The target was a PBSX phage terminase small subunit-like N-terminal domain-containing protein from Candidatus Cloacimonas sp. SDB, and the binder was a 91-residue helical minibinder.

Target sequence, possibly one domain of the protein: MNSREYKIKRESAKKLYLKGETDIKALARIYGVADKTIRNWKKKGDWDAELDEIANLEEEIRIAVKKALIKALKEYSRAPQDTALQSLVSLLRQYSKNIEPTRDFIEYMKKFLDWLIDFYLARNDEQTAMAIQREILGASGIVEYFRMRATSG

Starting binder: MSEEEIKKFFDEALNPENFDAEEFLRRLRELIEKIEEEEGDREIYLYAMVKFFLFLLEAMKSSSKEERRKYLRNAVNVLKGLVALYDAKRR

Structure prediction before any mutation:
């Protein structure tokens, strides 16, 4: 095997190793080299250290995406701008976890909204009560829309 | 703050026999400050839930129809944001 073929095999084996194929015998069979050759490449190239660095970087990205998501929701609730949220949501799709409402949360919202409607009716503010019913709590409101999206199987 | 502590908070605060909107508002403001000060992983869900209730309570306390409608809209926008994030996760 000439020097160019050897270097090509080594770099190709490293790429597979860093993608998760860490079985020395499998790599040796794929590239037609002795097991010892793969072990020497791994040792001299410090492949396990590089694999650890990749895993740490992926975790740091995941944490940064969670923090950006919290910040974006805070800013959106103060001053809603649809385009800024759409861009962030596209990025966060790959990294988000635990965005699942519980049945308890939806029930808490419904209980308070029912109370709030009665609060405004008692004060003769039918316009506000009807707006809450129409836009928030009712069948066409955002709470039911959220429930359907969050609980659809 | 643990999931058990959060559930206990909402179960107690929204108990119809003991509901007190001013106390609920005060405790929610304390809770949101605590959530915003924490570093590391946060439950985006808890943050959004607290903000939703805060906006509804601010609407209740508003003396201006314009300010009240703003707070009600902000509460709607929080849930729209969660729907958008949930939809992005499912794609």
């Amino acid at each position: 095997m000439n020097s160019r073929e050897y270097k090509i095999k080594r770099e190709s084996a490293k790429k597979l190793y860093l993608k998760g194929e860490t079985d020395i015998k499998a790599l040796a069979r794929i590239y037609g080299v002795a097991d010892k050759t793969i072990r020497n490449w791994k040792k001299k190239g410090d492949w396990d250290a590089e694999l650890d660095e990749i895993a740490n970087l992926e975790e740091e990205i995941r944490i940064a995406v969670k923090k950006a998501l919290i910040k974006a929701l805070k800013e959106y609730s103060r001053a809603p701008q649809d385009t800024a949220l759409q861009s962030l949501v596209s990025l966060l799709r790959q990294y988000s976890k635990n965005i699942e409402p519980t049945r308890d949360f939806i029930e808490y919202m419904k209980k308070f909204l029912d109370w709030l409607i009665d609060f405004y009716l008692a004060r003769n503010d039918e316009q506000t009560a009807m707006a809450i019913q129409r836009e928030i709590l009712g069948a066409s409101g955002i709470v039911e829309y959220f429930r359907m999206r969050a609980t659809s199987g | 703050m643990s999931e058990e502590e959060i559930k206990k908070f909402f179960d107690e605060a929204l108990n119809p026999e003991n509901f007190d909107a001013e106390e609920f508002l005060r405790r929610l403001r304390e809770l949101i400050e605590k959530i915003e000060e924490e570093e590391g992983d946060r439950e985006i869900y808890l943050y959004a839930m607290v903000k939703f209730f805060l906006f509804l309570l601010e609407a209740m306390k508003s003396s201006s129809k314009e300010e009240r409608r703003k707070y009600l809209r902000n509460a709607v926008n929080v849930l729209k944001g969660l729907v958008a994030l949930y939809d992005a996760k499912r794609r």

The site was mostly helical. It ran from target residues Lys66, Leu69 and Arg93, across a loop around Pro101, to helices bearing Phe105, Phe112, Trp115 and Phe146. All structures were predictions, and every binding outcome was inferred from them rather than measured. Each step edited the running best, and edits were carried forward only where stated.

## Step 1: I44A/Y45K/M60L

In binder helix 3, Ile44 touched target Leu69, Ile70 and Leu73, Tyr45 lay against target Pro101 and Phe105, and Met60 met target Trp115, Leu116 and Phe119. Computed binding went down sharply, and no reliable pose emerged. Shrinking one hydrophobic side chain and replacing a ring with a charge probably cost packing, although no edit was isolated.

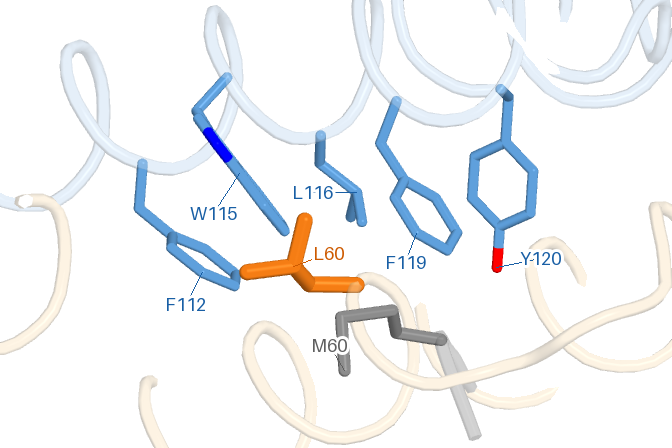
M60L overlaid on the earlier pose, with the old side chain gray, the new one orange, and target Phe112, Trp115, Leu116 and Phe119 blue. Dashes in these pictures mark polar contacts in a single prediction; some don't hold up in repeat predictions, and the text doesn't count them.

## Step 2: F19H/R91K

Binder Phe19, in a loop, rested on target Phe112 and Trp115, while the terminal Arg91 hydrogen-bonded through its backbone to target Arg93. Predicted affinity fell steeply, leaving the binder's placement uncertain. Since lysine retains both charge and backbone, the more polar histidine was the likelier cause.

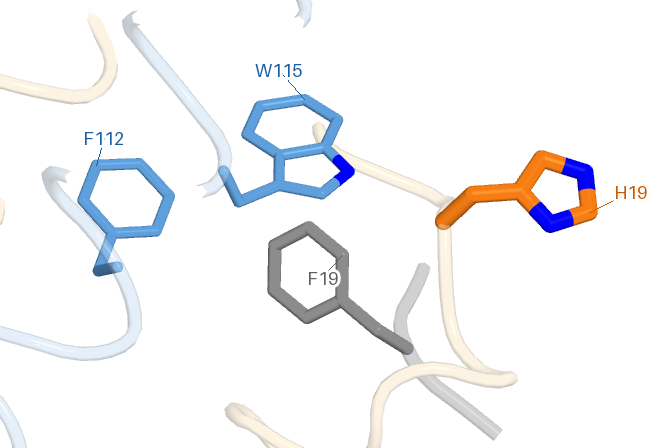
F19H overlaid on the earlier pose, beside target Phe112 and Trp115.

## Step 3: N15D/Y45F

Binder loop residue Asn15 had no stable contact, whereas Tyr45 both packed against the target and hydrogen-bonded to the backbone of its Thr102. The modelled interface improved, and this became the running best. Asp15 only grazed target Trp115, while Phe45 met target Pro101, Phe105 and Phe146. That nonpolar patch may have preferred a ring without a hydroxyl, though either edit could have contributed.

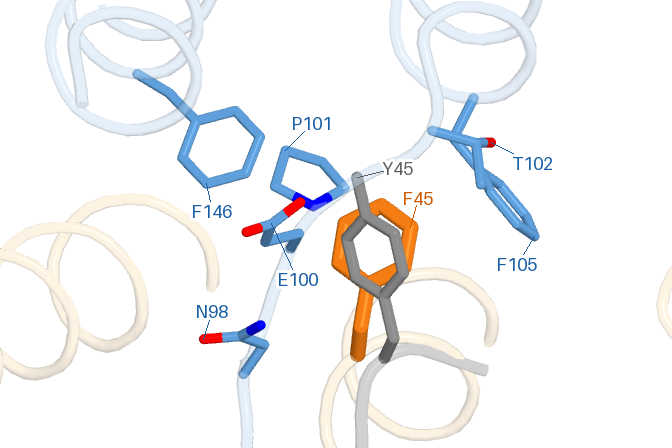
Y45F with target Pro101, Thr102, Phe105 and Phe146.

## Step 4: V83I

Val83, in binder helix 4, touched target Tyr145, Phe146 and Arg149. The edit was predicted to boost binding and was kept. Isoleucine had the same partners, so its extra carbon probably filled the space between them better.

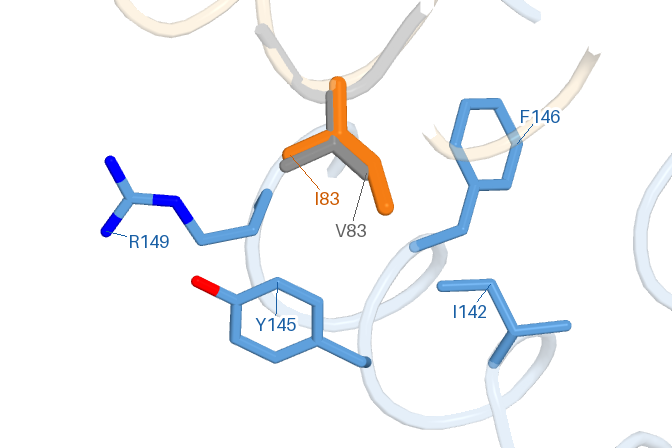
V83I among target Ile142, Tyr145, Phe146 and Arg149.

## Step 5: L46Y/A84K/K89L

Leu46, in binder helix 3, lacked a consistent partner. In helix 4, Ala84 touched target Leu85, and Lys89 brushed the region around target Arg93. Computed binding went up sharply, giving a new running best.

Tyr46 reached target Phe105, Lys84 lay against target Tyr76 and formed a salt bridge with Asp82, and Leu89 met target Leu92 and Arg93. Added nonpolar packing and a complementary charge plausibly both helped, but their shares could not be separated.

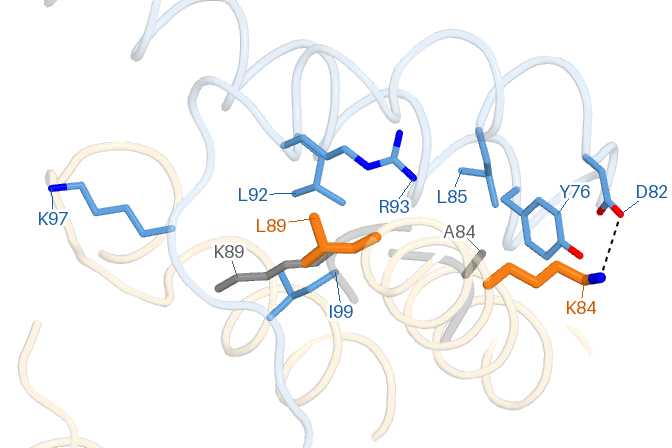
K89L and A84K with target Tyr76, Asp82, Leu92 and Arg93.

## Step 6: D87W

Asp87, in binder helix 4, formed a salt bridge with target Arg149. With tryptophan there, predicted affinity fell. The ring still lay against the arginine, but this packing apparently did not make up for the lost charge pair.

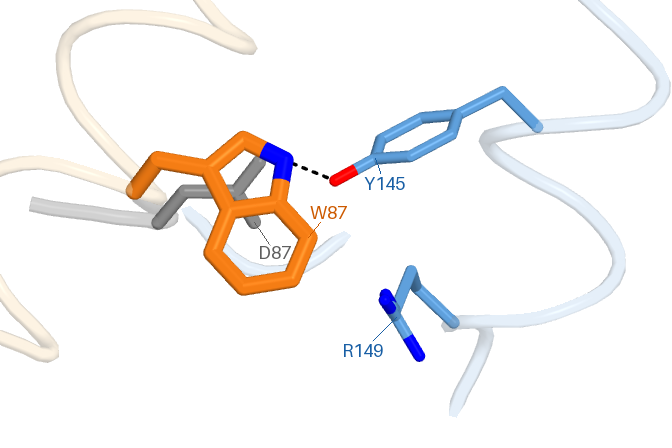
D87W beside target Tyr145 and Arg149.

## Step 7: E36W/N77Y

Glu36, in binder helix 2, paired with target Lys74. Asn77, in helix 4, sat against target Tyr76 and Pro80 and hydrogen-bonded to the backbone of target Ser77. The modelled interface deteriorated greatly. The binder shifted, neither new ring held a contact, and binder Lys7 lost its salt bridge to target Asp104. Bulky aromatics seemed poor substitutes at one or both polar positions.

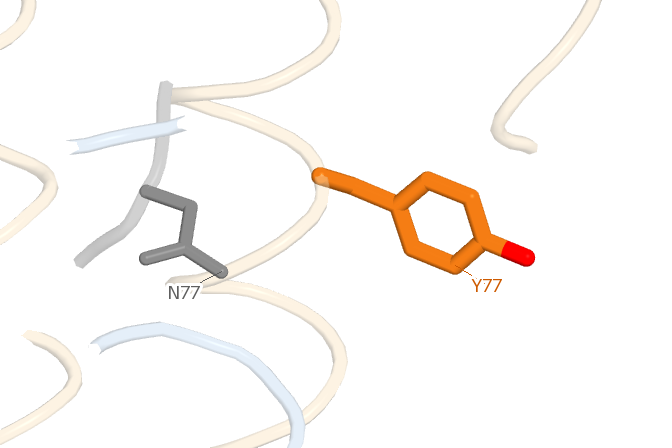
N77Y with the old binder overlaid on the new pose and no target residue near enough to draw.

## Step 8: L85V

Binder Leu85, in helix 4, touched target Leu69, Leu73, Leu85 and Leu92. The edit was predicted to diminish binding. Valine met only target Leu69 and Val89, suggesting it was too short to span the leucine cluster.

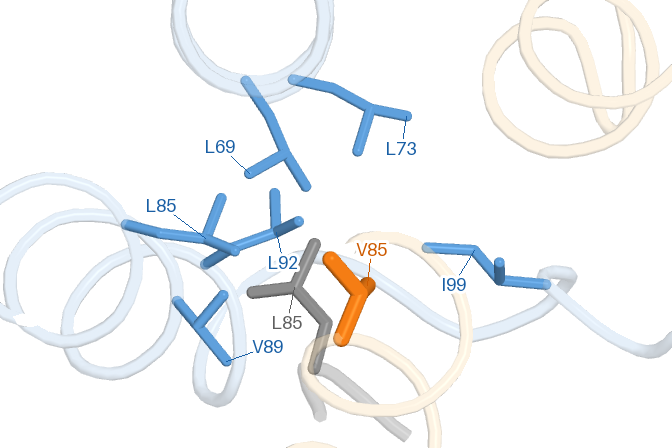
Binder L85V among target Leu69, Leu73, Leu85, Val89 and Leu92.

## Step 9: K7E/D11L/I44L

In binder helix 1, Lys7 paired with target Asp104 and Asp11 hydrogen-bonded to target Tyr108. Binder Ile44 touched target Lys66, Leu69, Ile70 and Ile99. Computed binding went down by a large margin.

Glu7 traded the salt bridge for a hydrogen bond to target Thr102, Leu11 touched target Tyr108 without bonding, and Leu44 retained only target Leu69. Losses of polar pairing and packing may have compounded.

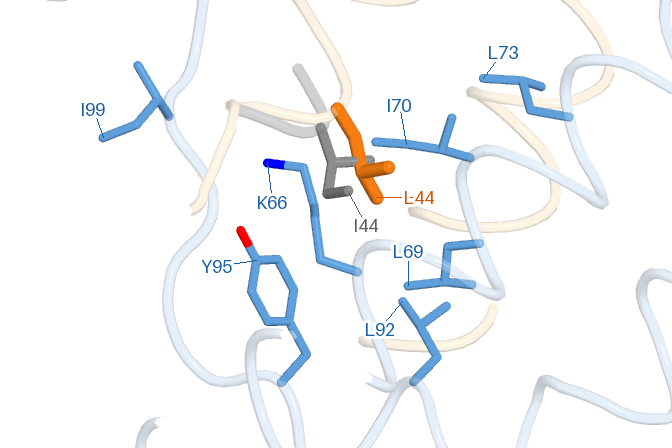
I44L with target Lys66, Leu69, Ile70 and Ile99.

## Step 10: R42F

Binder loop residue Arg42 touched target Asn98 and hydrogen-bonded to the backbone of target Glu100. The modelled interface deteriorated. Phe42 instead met target Lys66, Leu69 and Ile70, while binder Ile44 lost some contacts. The ring could not make the hydrogen bond and may have competed for the isoleucine's patch.

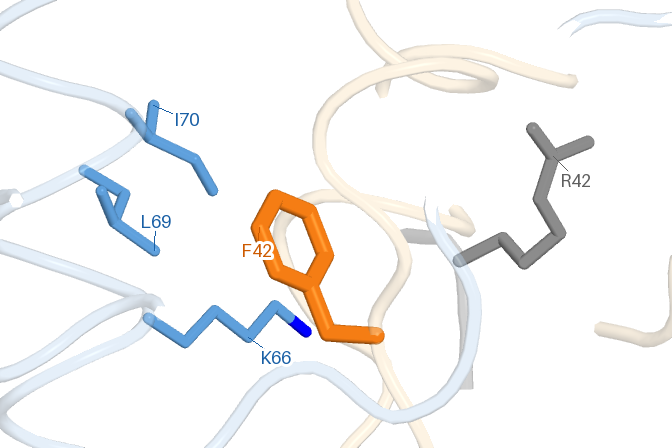
R42F near target Lys66, Leu69 and Ile70, with the old binder overlaid on the new pose.

## Step 11: I83V/K84E

Binder Ile83 touched target Ile142, Tyr145, Phe146 and Arg149, and Lys84 paired with target Asp82. Predicted affinity fell. Val83 no longer reached target Ile142, and Glu84 put a negative charge beside the aspartate. Repulsion probably added to the cost of reversing step 4.

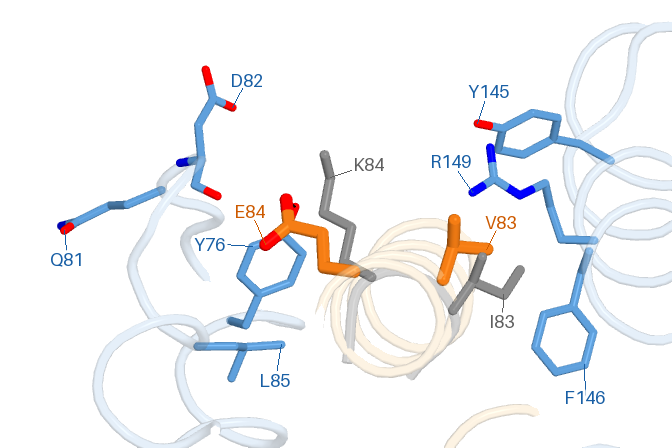
I83V and K84E with target Tyr76, Asp82, Tyr145 and Phe146.

## Step 12: A48V/N77Q

Ala48, in binder helix 3, made no lasting target contact, while Asn77 bonded to the backbone of target Ser77. The pair was predicted to diminish binding greatly, and the complex had no dependable pose. Glutamine may have been too long for that bond, which would fit the tyrosine result in step 7, or valine may have crowded the binder's own helices.

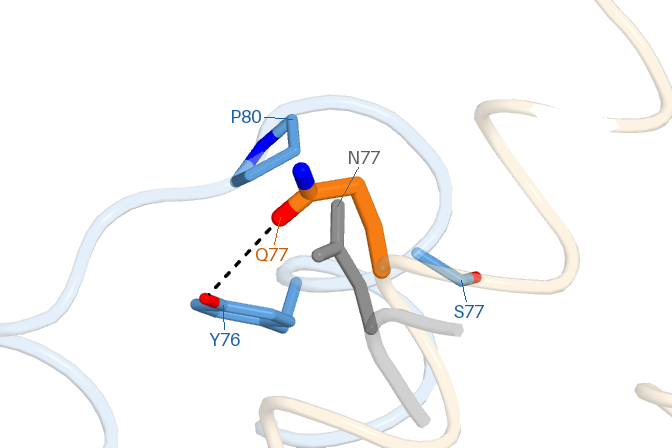
N77Q beside target Tyr76, Ser77 and Pro80.

## Step 13: F52D/K65E/A88M

Phe52, in binder helix 3, rested on target Met109 and Ile136. In helix 4, Lys65 skimmed target Gln127 and Ala88 touched target Val89. Computed binding went down steeply, with no clear arrangement of the partners. Burying aspartate against hydrophobic residues was a likely penalty, and methionine may also have lacked room.

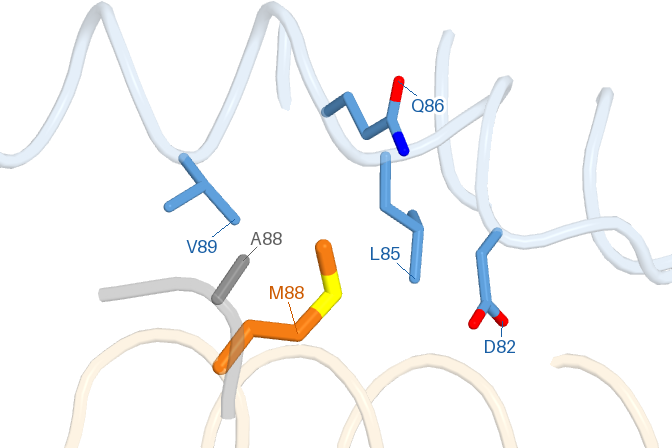
A88M near target Asp82, Leu85, Gln86 and Val89.

## Step 14: F19W/F53L/K84V

Binder Phe19 touched target Phe112 and Trp115, Phe53 in helix 3 met target Tyr108, Met109 and Phe112, and Lys84 paired with target Asp82. The modelled interface deteriorated. Trp19 kept its predecessor's partners, but Leu53 reached only target Phe112, and Val84 packed near the aspartate without a salt bridge. The latter two edits offered the likelier explanation.

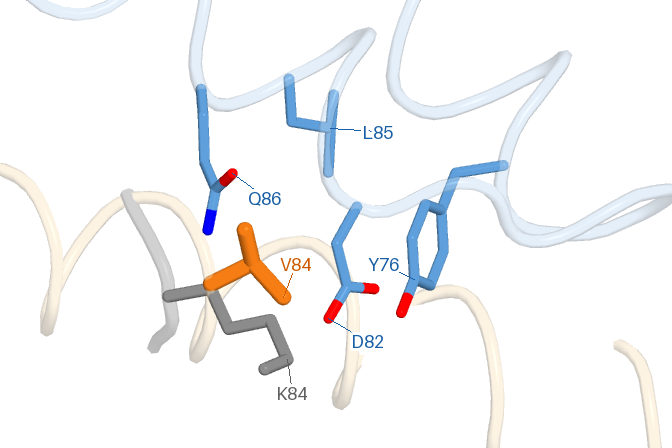
K84V with target Tyr76, Asp82, Leu85 and Gln86.

## Step 15: F45L/F53Q

Binder Phe45 lay among the target's Pro101 loop, Phe105 and Phe146, while Phe53 covered target Tyr108, Met109 and Phe112. Predicted affinity fell sharply, and new contacts could not be reliably assigned. Removing both rings probably stripped helix 3 of central hydrophobic packing.

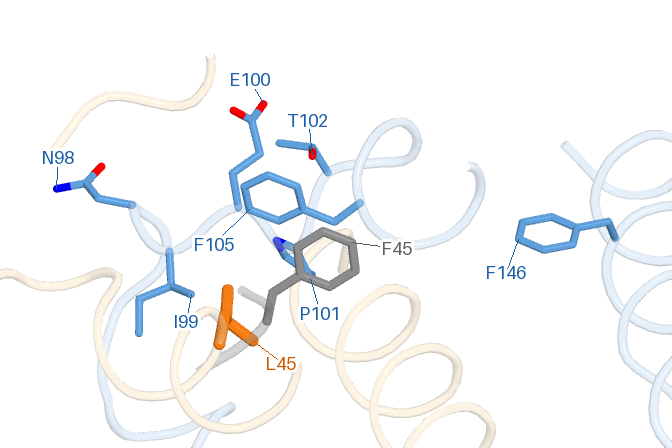
F45L with target Ile99, Pro101, Phe105 and Phe146.

## Step 16: A59L/N74M

Ala59, in binder helix 3, hydrogen-bonded through its backbone to target Tyr120, and Asn74, in helix 4, touched target Ser77. The modelled interface deteriorated severely, leaving no trustworthy pose. Larger side chains may have crowded these close approaches, but no contacts were available to confirm this.

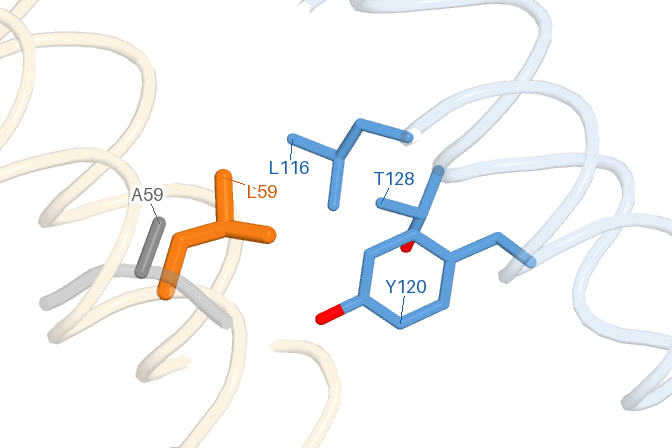
A59L near target Leu116, Tyr120 and Thr128.

## Step 17: F19Y/E39R/K65T

Binder Phe19 sat on target Phe112 and Trp115, loop residue Glu39 lay near the like-charged target Glu59, and Lys65 grazed target Gln127. Computed binding went down greatly, and the pose became uncertain. The earlier contacts did not explain this, since tyrosine kept a ring and arginine might have relieved a repulsion.

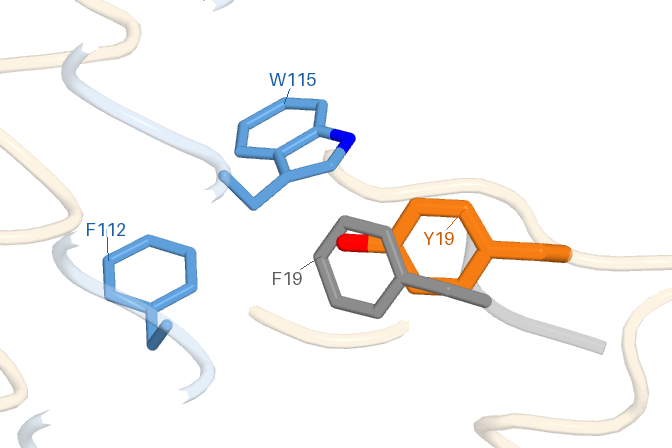
F19Y overlaid on the earlier pose, beside target Phe112 and Trp115.

## Step 18: D41L

Binder loop residue Asp41 shared a backbone-to-backbone hydrogen bond with target Asn98. Leucine was predicted to diminish binding sharply. It touched target Val65, Lys66, Tyr95, Ser96 and Ile99, but binder Arg42 lost its hold on target Asn98 and Glu100. The new packing apparently rearranged the loop at the expense of its hydrogen bonds.

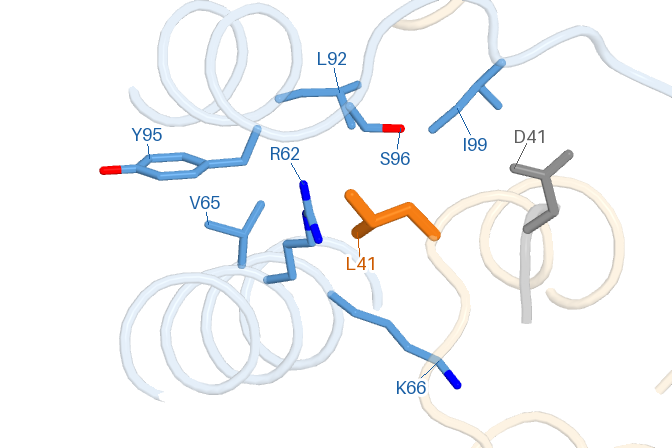
D41L near target Val65, Lys66, Tyr95 and Ile99, with the old binder overlaid on the new pose.

## Overall best and target preferences

The best design came from step 5 and carried N15D/Y45F/L46Y/V83I/A84K/K89L, with predicted affinity far above that of the start.

Final binder: MSEEEIKKFFDEALDPENFDAEEFLRRLRELIEKIEEEEGDREIFYYAMVKFFLFLLEAMKSSSKEERRKYLRNAVNVLKGLIKLYDALRR

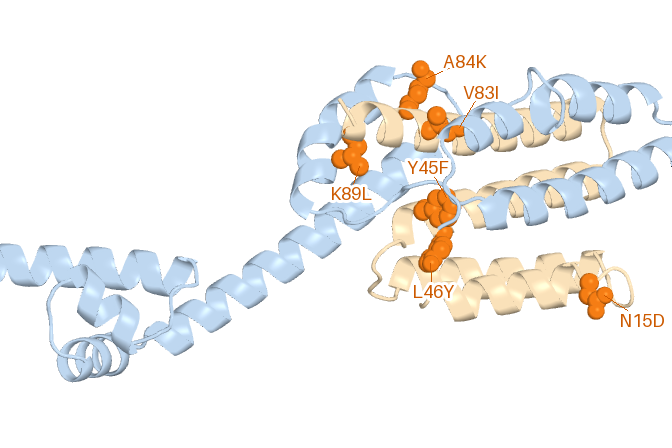
The final complex, with the target pale blue, the binder pale orange and side chains that differ from the start as orange spheres.

The predictions favored a broad hydrophobic face on binder helices 3 and 4. Phenylalanines at binder positions 45, 52 and 53, supported by Phe19 and Tyr46, covered the target helix from Phe105 to Trp115. Aliphatic positions needed reach: isoleucine outperformed valine at binder position 83, as did leucine at 85. Binder Ile44 and Leu89 extended this packing.

Around that face, the favored design paired binder Lys7, Glu36, Lys84 and Asp87 with target Asp104, Lys74, Asp82 and Arg149, respectively. It also kept hydrogen bonds from binder Asp41, Arg42 and Asn77 to the target backbone.

The clearest predicted warning was against hydrophobic replacements at binder positions 41, 42 and 87, even where they packed against the target. Combined edits argued, less specifically, against shrinking or charging the hydrophobic face, placing an acid beside target Asp82, and enlarging binder Asn77 or the alanines at 48, 59 and 88.